Interviewer: What is the target, and where does the binder sit?

Designer: It is a YlxR domain-containing protein from Microbacteriaceae, possibly just one domain of it. The site spans helices, strands and loops, including the C-terminal tail. All structures and binding effects here are predictions, with nothing made or measured.

Interviewer: The target sequence is: MIHVRTCIGCRIRADSSLLLRVVARDGEVLPDPSATLVGRGAWVHPTIECLESAAKRRAFGRALRVTEALDLHNLTEVVKQKTVGISSEIPQPKG

The starting minibinder, with 88 residues and four helices, is: QSEAERIIRLSARALRRILEEGRVKNLTEDERRIIRIVANEFERNAASMSARLARHIFISMLFRMSRSKARKAVKAFKKLFEEELAAQ

This is the structural model for those sequences.
Amino acid sequence: MIHVRTCIGCRIRADSSLLLRVVARDGEVLPDPSATLVGRGAWVHPTIECLESAAKRRAFGRALRVTEALDLHNLTEVVKQKTVGISSEIPQPKG
Amino acid sequence: QSEAERIIRLSARALRRILEEGRVKNLTEDERRIIRIVANEFERNAASMSARLARHIFISMLFRMSRSKARKAVKAFKKLFEEELAAQ
């Protein structure tokens, strides 16, 4: 079964296997890669670009139904650690 | 537009060759499946997919692999992509 979710960063629909579930805990946004953590979740591409876009639009608070500011430090570090040393894989078109 | 489409189609071929030619050893079934999903997405949607979206999908694939497998996959992908490009 294909489960489609919308990335809260870029707002594009994607197979949920290509997205990262996140949850709010104690004022933080935590990654939930196995999608097993209790509570309301949101879905986002595990890329710095999509995390930053979601943060700029306050999409984490809206999607997770929390009104306090949410700390994204842990989530951002997990994504950086996984992706920084493996950078940049599809060449950009010219122009 | 057609350059992005061509790049995305070549990327799909490179990903399939990783699987077909065994360029990354000891991939789990889940890792093979995610690579296949991404290759299919690229091939099926190359004409309408932006380069930005293709990059997000590729990075998401790597996130689902173990760190060591992801490094090996990127190395194999880069080599195979250059081979596909040169054969054009």
């Amino acid at each position: 079964m294909i489960h489609v979710r919308t990335c809260i960063g870029c707002r594009i629909r994607a197979d949920s296997s290509l997205l990262l579930r996140v949850v709010a805990r104690d004022g933080e946004v935590l990654p939930d890669p196995s999608a097993t953590l209790v509570g309301r979740g949101a879905w986002v591409h595990p890329t710095i670009e999509c995390l930053e876009s979601a943060a700029k639009r306050r999409a984490f608070g809206r999607a997770l139904r929390v009104t306090e500011a949410l700390d994204l430090h842990n989530l951002t570090e997990v994504v950086k650690q996984k992706t920084v040393g493996i950078s940049s894989e599809i060449p950009q078109p010219k122009g | 537009q057609s350059e992005a489409e061509r790049i995305i189609r070549l990327s799909a071929r490179a990903l399939r060759r990783i699987l077909e030619e065994g360029r990354v050893k000891n991939l789990t079934e889940d890792e093979r499946r995610i690579i296949r999903i991404v290759a299919n997405e690229f091939e099926r949607n190359a004409a309408s997919m932006s380069a930005r979206l293709a990059r997000h999908i590729f990075i998401s694939m790597l996130f689902r692999m173990s760190r060591s497998k992801a490094r090996k996959a990127v190395k194999a992908f880069k080599k195979l992509f250059e081979e596909e490009l040169a054969a054009q």

How does the first trial, I57T with V74L, fare?

Designer: It is a large predicted gain and becomes the incumbent, the design that subsequent mutations build on. In helix 3, T57 rests against target L18, which isoleucine only grazed. In helix 4, the longer L74 keeps valine's contacts with target I86 and E89, perhaps filling that space better. Binder H56 also gains a hydrogen bond to target T47. Neither mutation can be credited alone.

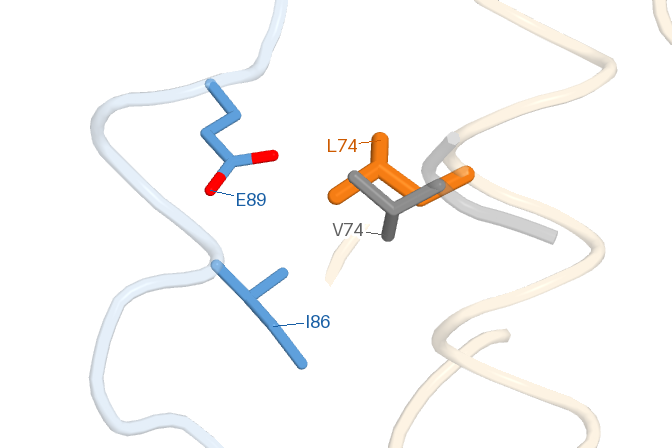
V74L beside target I86 and E89, with the old side chain gray, the new one orange and target residues blue. The close-ups each come from a single predicted structure, whose polar contacts are dashed; a bond that most other predictions lack is treated as absent in the text.

Interviewer: What about A4D with F63W?

Designer: The calculation strongly disfavors the pair. Position 4, in helix 1, loses its faint touch on target P93. In helix 3, F63 nestles among target L20, P46, V78, V79 and K82. Tryptophan keeps the backbone hydrogen bond to K82 but loses both valines, so its larger ring may fit poorly.

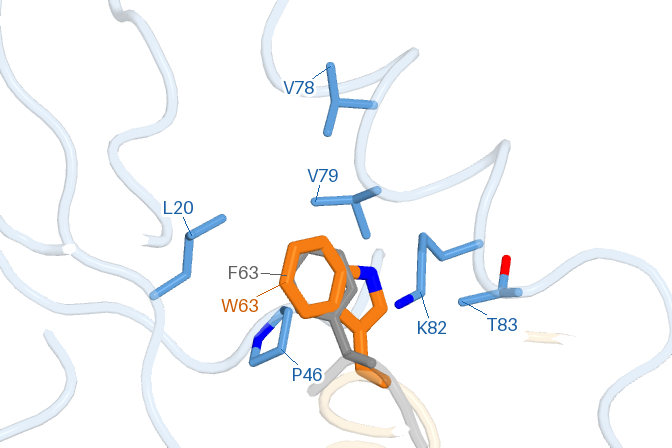
F63W among target L20, P46, V78, V79 and K82.

Interviewer: And K78R?

Designer: The score is about level, so the incumbent stays. Either positive side chain on helix 4 forms a salt bridge with target E89, though with arginine binder L74 loses contact with target I86.

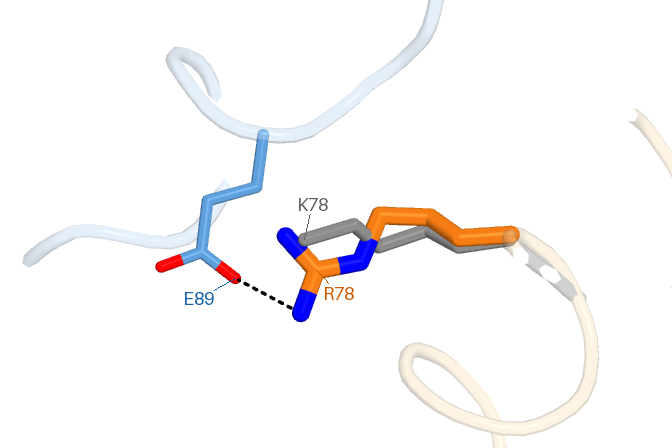
K78R beside target E89.

Interviewer: What does F63S do?

Designer: It makes a far poorer predicted binder. Small, polar serine holds none of the ring's contacts, and the binder shifts, losing its contact between L53 and target I12. This single mutation suggests that phenylalanine anchors the pose.

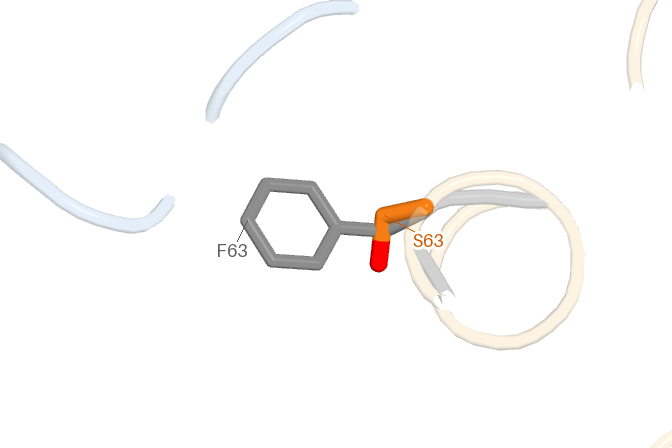
F63S, with the old binder laid onto the new pose.

Interviewer: How about A4V?

Designer: It is essentially a tie, and alanine stays. Valine sits more fully against target P93, but binder A51 loses that same proline, which may cancel any benefit.

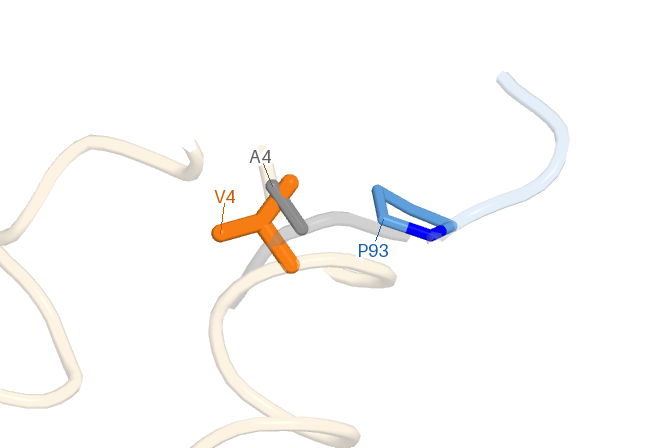
A4V beside target P93.

Interviewer: And E3D?

Designer: The calculation has no real preference, so it is not kept. Glutamate on helix 1 leans on target P93, while the shorter aspartate only brushes P93, K94 and G95. That contact seems to matter little.

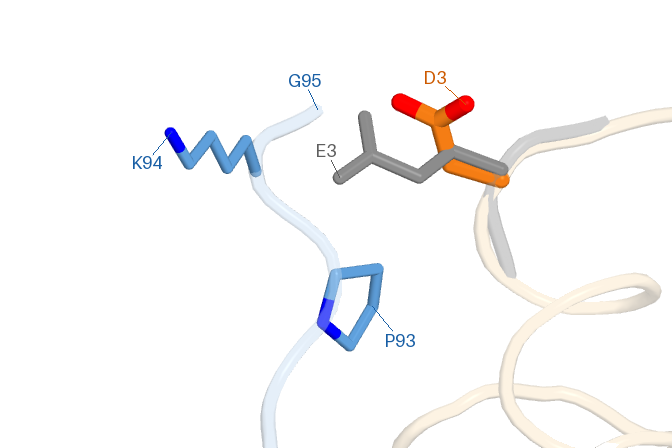
E3D near target P93, K94 and G95.

Interviewer: What happens with R55L and F63N?

Designer: That is a large predicted loss. The binder cannot be placed reliably, so its new contacts are unknown. Leucine cannot reproduce the salt bridge from R55, on helix 3, to target E49, and asparagine lacks phenylalanine's nonpolar ring. Either or both could be responsible.

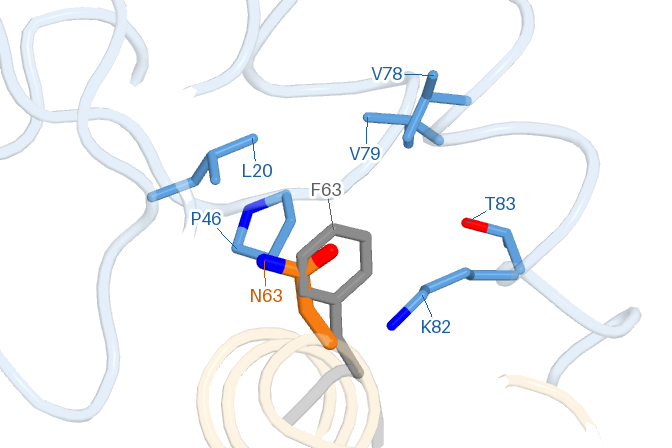
F63N with target L20, P46, V78, V79 and K82.

Interviewer: And I7L with I34V?

Designer: The result is inferior by the score. In helix 1, L7 still meets target P93. In helix 2, the shorter V34 hardly reaches target S17 and L18, and binder E3 and A51 both lose target P93. The contacts do not single out a cause.

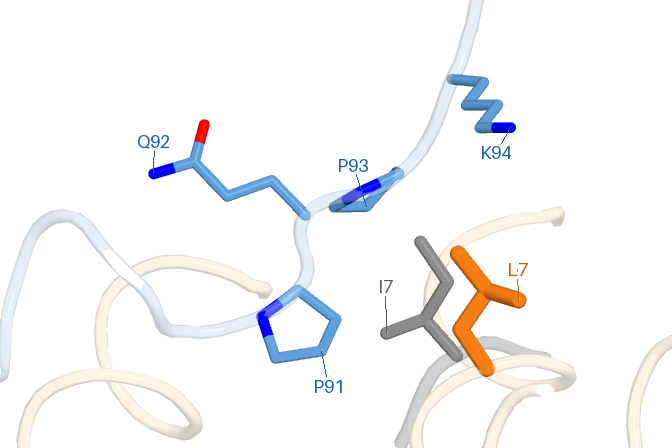
I7L near target P91, Q92, P93 and K94.

Interviewer: What about A54Y with F58I?

Designer: This is a better predicted binder and the new incumbent. Both positions lie in helix 3. Alanine had no stable contact, whereas Y54 reaches target I90, and I58 keeps phenylalanine's contact with that residue. The tyrosine ring plausibly covers more of the nonpolar tail. The gain comes even though binder I34 loses target S17 and L18, and H56 loses its hydrogen bond to target T47.

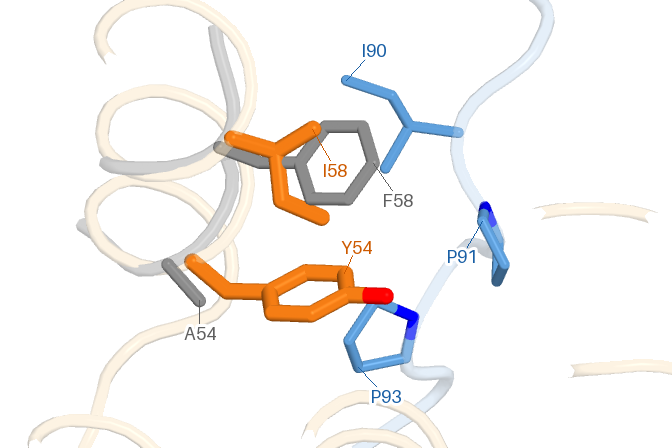
F58I and A54Y beside target I90, P91 and P93.

Interviewer: How do E3Y and R33H fare?

Designer: They bring no appreciable predicted change and are dropped. Y3 adds target G95 to glutamate's contact with K94, while H33, in helix 2, gives up arginine's glancing touch on target S17. Both look peripheral.

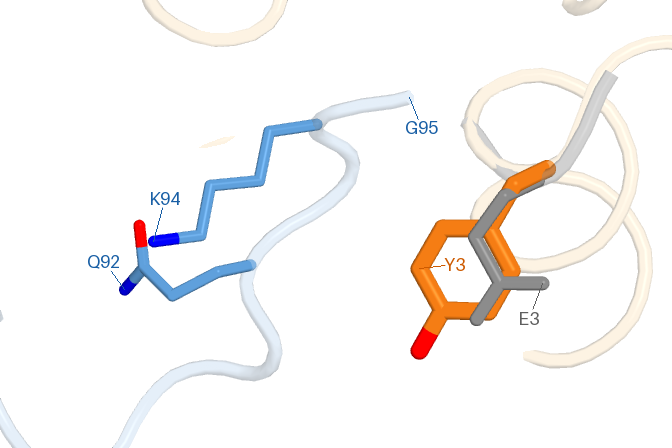
E3Y near target Q92, K94 and G95.

Interviewer: And R64A?

Designer: It scores about the same, so the incumbent holds. Arginine, at the end of helix 3, donates hydrogen bonds to the backbone of target S17, L19 and P33, while alanine merely skims S17. Perhaps those bonds only just repay the cost of immobilizing arginine and stripping away its water.

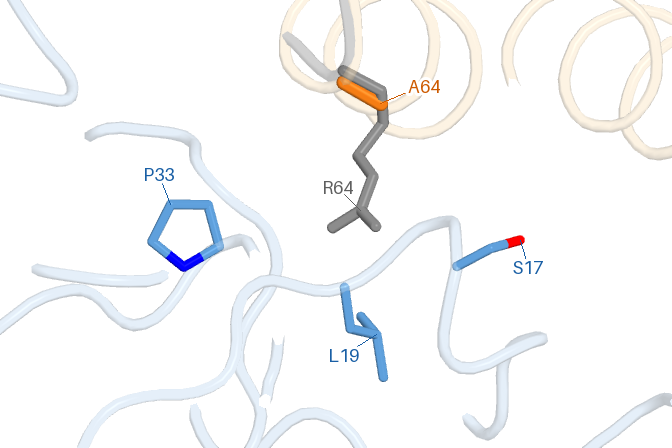
R64A near target S17, L19 and P33.

Interviewer: What about I34Y with A51M?

Designer: The pair is neither favored nor disfavored, and is not kept. Y34 firms up a marginal contact with target S17, and M51, in helix 3, meets target P93 as alanine did. Binder I7 gains target Q92 while A4 loses target P93, so the extra bulk seems mostly to rearrange contacts.

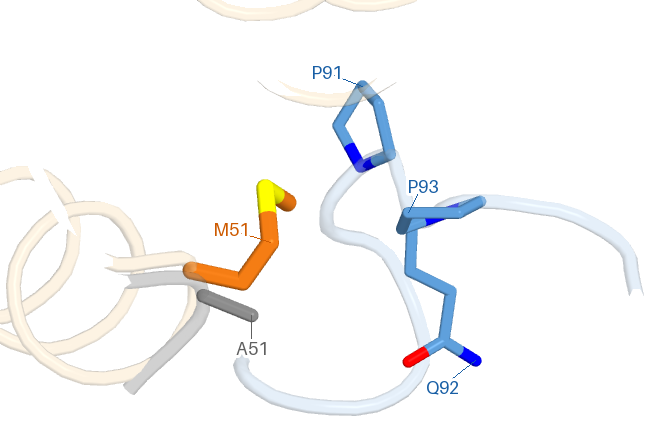
A51M beside target P91, Q92 and P93.

Interviewer: And H56Q?

Designer: Predicted binding hardly moves, and histidine stays. From helix 3, it lies against target H45, T47 and E49. Glutamine keeps only H45 but forms a hydrogen bond to it, apparently an even trade.

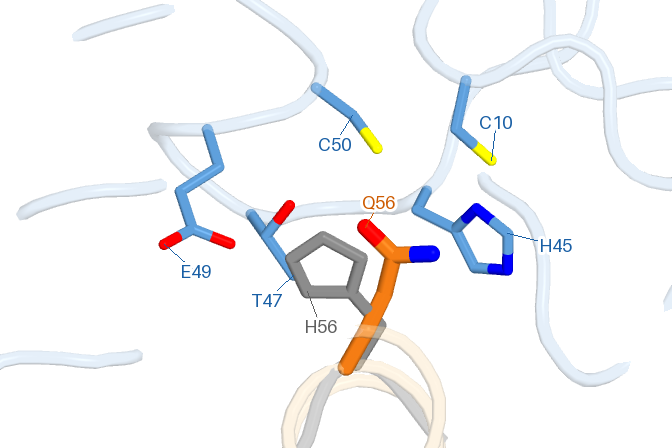
H56Q among target H45, T47, E49 and C50.

Interviewer: What comes of Y54T with I58L?

Designer: They are disfavored by the calculation. L58 still meets target I90, but threonine loses tyrosine's contact with it. That points toward position 54, although the pair cannot settle the matter.

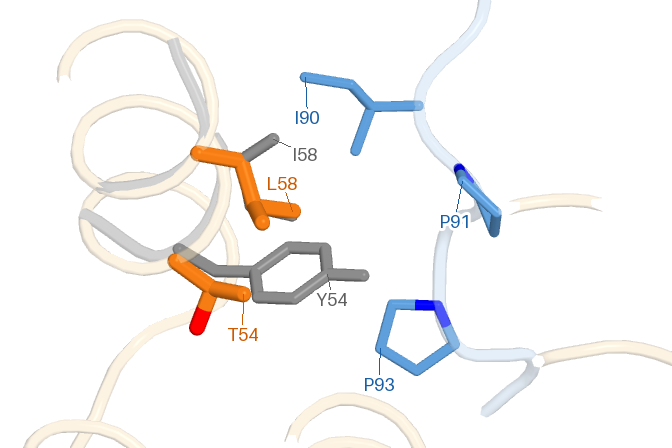
I58L and Y54T beside target I90, P91 and P93.

Interviewer: And Y54T alone?

Designer: It is also a predicted loss, so Y54 stays. Again position 54 loses target I90, and binder A4 loses target P93. Threonine is probably too short to cover the tail as the ring does. Binder I34 regains target S17 and L18 without rescuing the result.

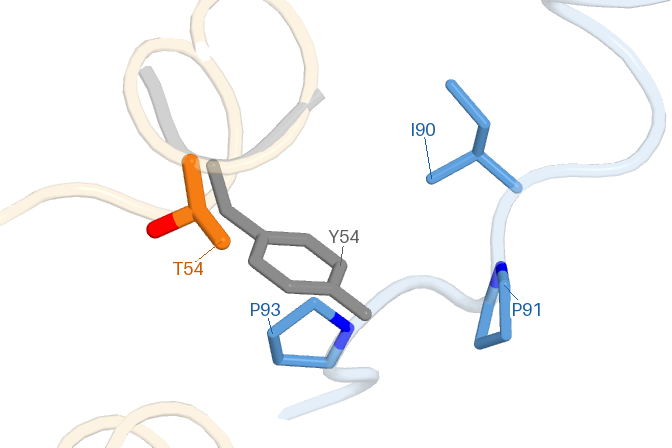
Y54T beside target I90, P91 and P93.

Interviewer: What does S60G do?

Designer: It is superior by the score and becomes the incumbent. Serine, in helix 3, touches target L18 and P46 and hydrogen-bonds to the L18 backbone, whereas glycine only grazes those two and S17. The salt bridge from binder R52 to target E49 also disappears. The contacts do not explain the gain. Glycine usually destabilizes a helix, but having no side chain might ease a tight fit here.

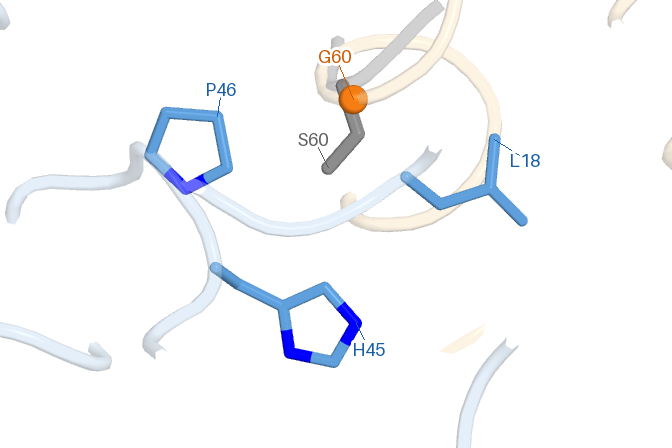
S60G near target L18, H45 and P46.

Interviewer: How about E41L with I59A?

Designer: That gives a poorer predicted binder. Position 41, in helix 2, has no lasting target contact either way. I59, in helix 3, spans target T47 and I90, while alanine scarcely reaches P46 and T47. Lost nonpolar packing is the likelier cause, though it is not isolated.

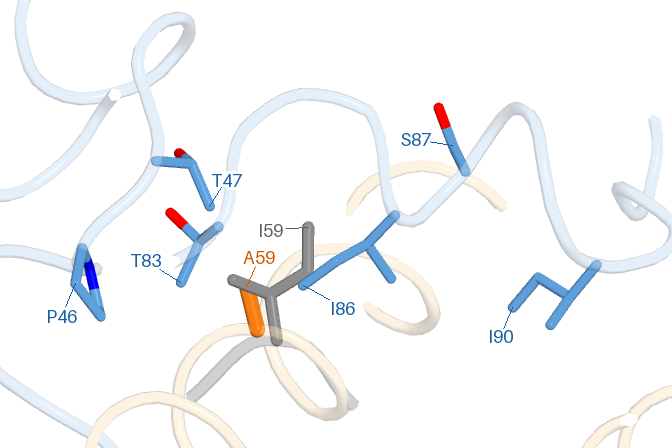
I59A among target P46, T47, T83, I86 and I90.

Interviewer: Which design is best overall?

Designer: The one carrying I57T, V74L, A54Y, F58I and S60G. It is a far better predicted binder than the start, with a confidently modelled interface.

Its sequence is: QSEAERIIRLSARALRRILEEGRVKNLTEDERRIIRIVANEFERNAASMSARLYRHTIIGMLFRMSRSKARKALKAFKKLFEEELAAQ

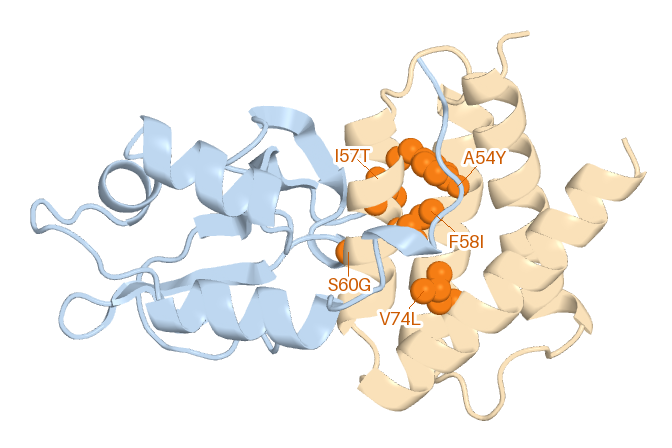
The final complex, with the target pale blue, the binder pale orange and side chains that differ from the start as orange spheres.

Interviewer: So what does this target want from a binder?

Designer: The predictions favor a largely nonpolar interface centered on helix 3. Phenylalanine at 63 fits among target L20, P46, K82 and T83. Tyrosine at 54 and isoleucines at 58 and 59 gather around target I90, while leucines at 62 and 74 cover target I86. Glycine is preferred to serine at 60, and T57 and L74 are supported as a pair.

Polar contacts include salt bridges from binder R55 to target E49 and from binder K78 to target E89. Positions 3, 56, 64 and 78 tolerate the replacements tried, without benefit. The predictions argue against serine at 63 and threonine at 54. Less certainly, because the mutations came in pairs, they argue against tryptophan or asparagine at 63, alanine at 59, and combining I7L with I34V.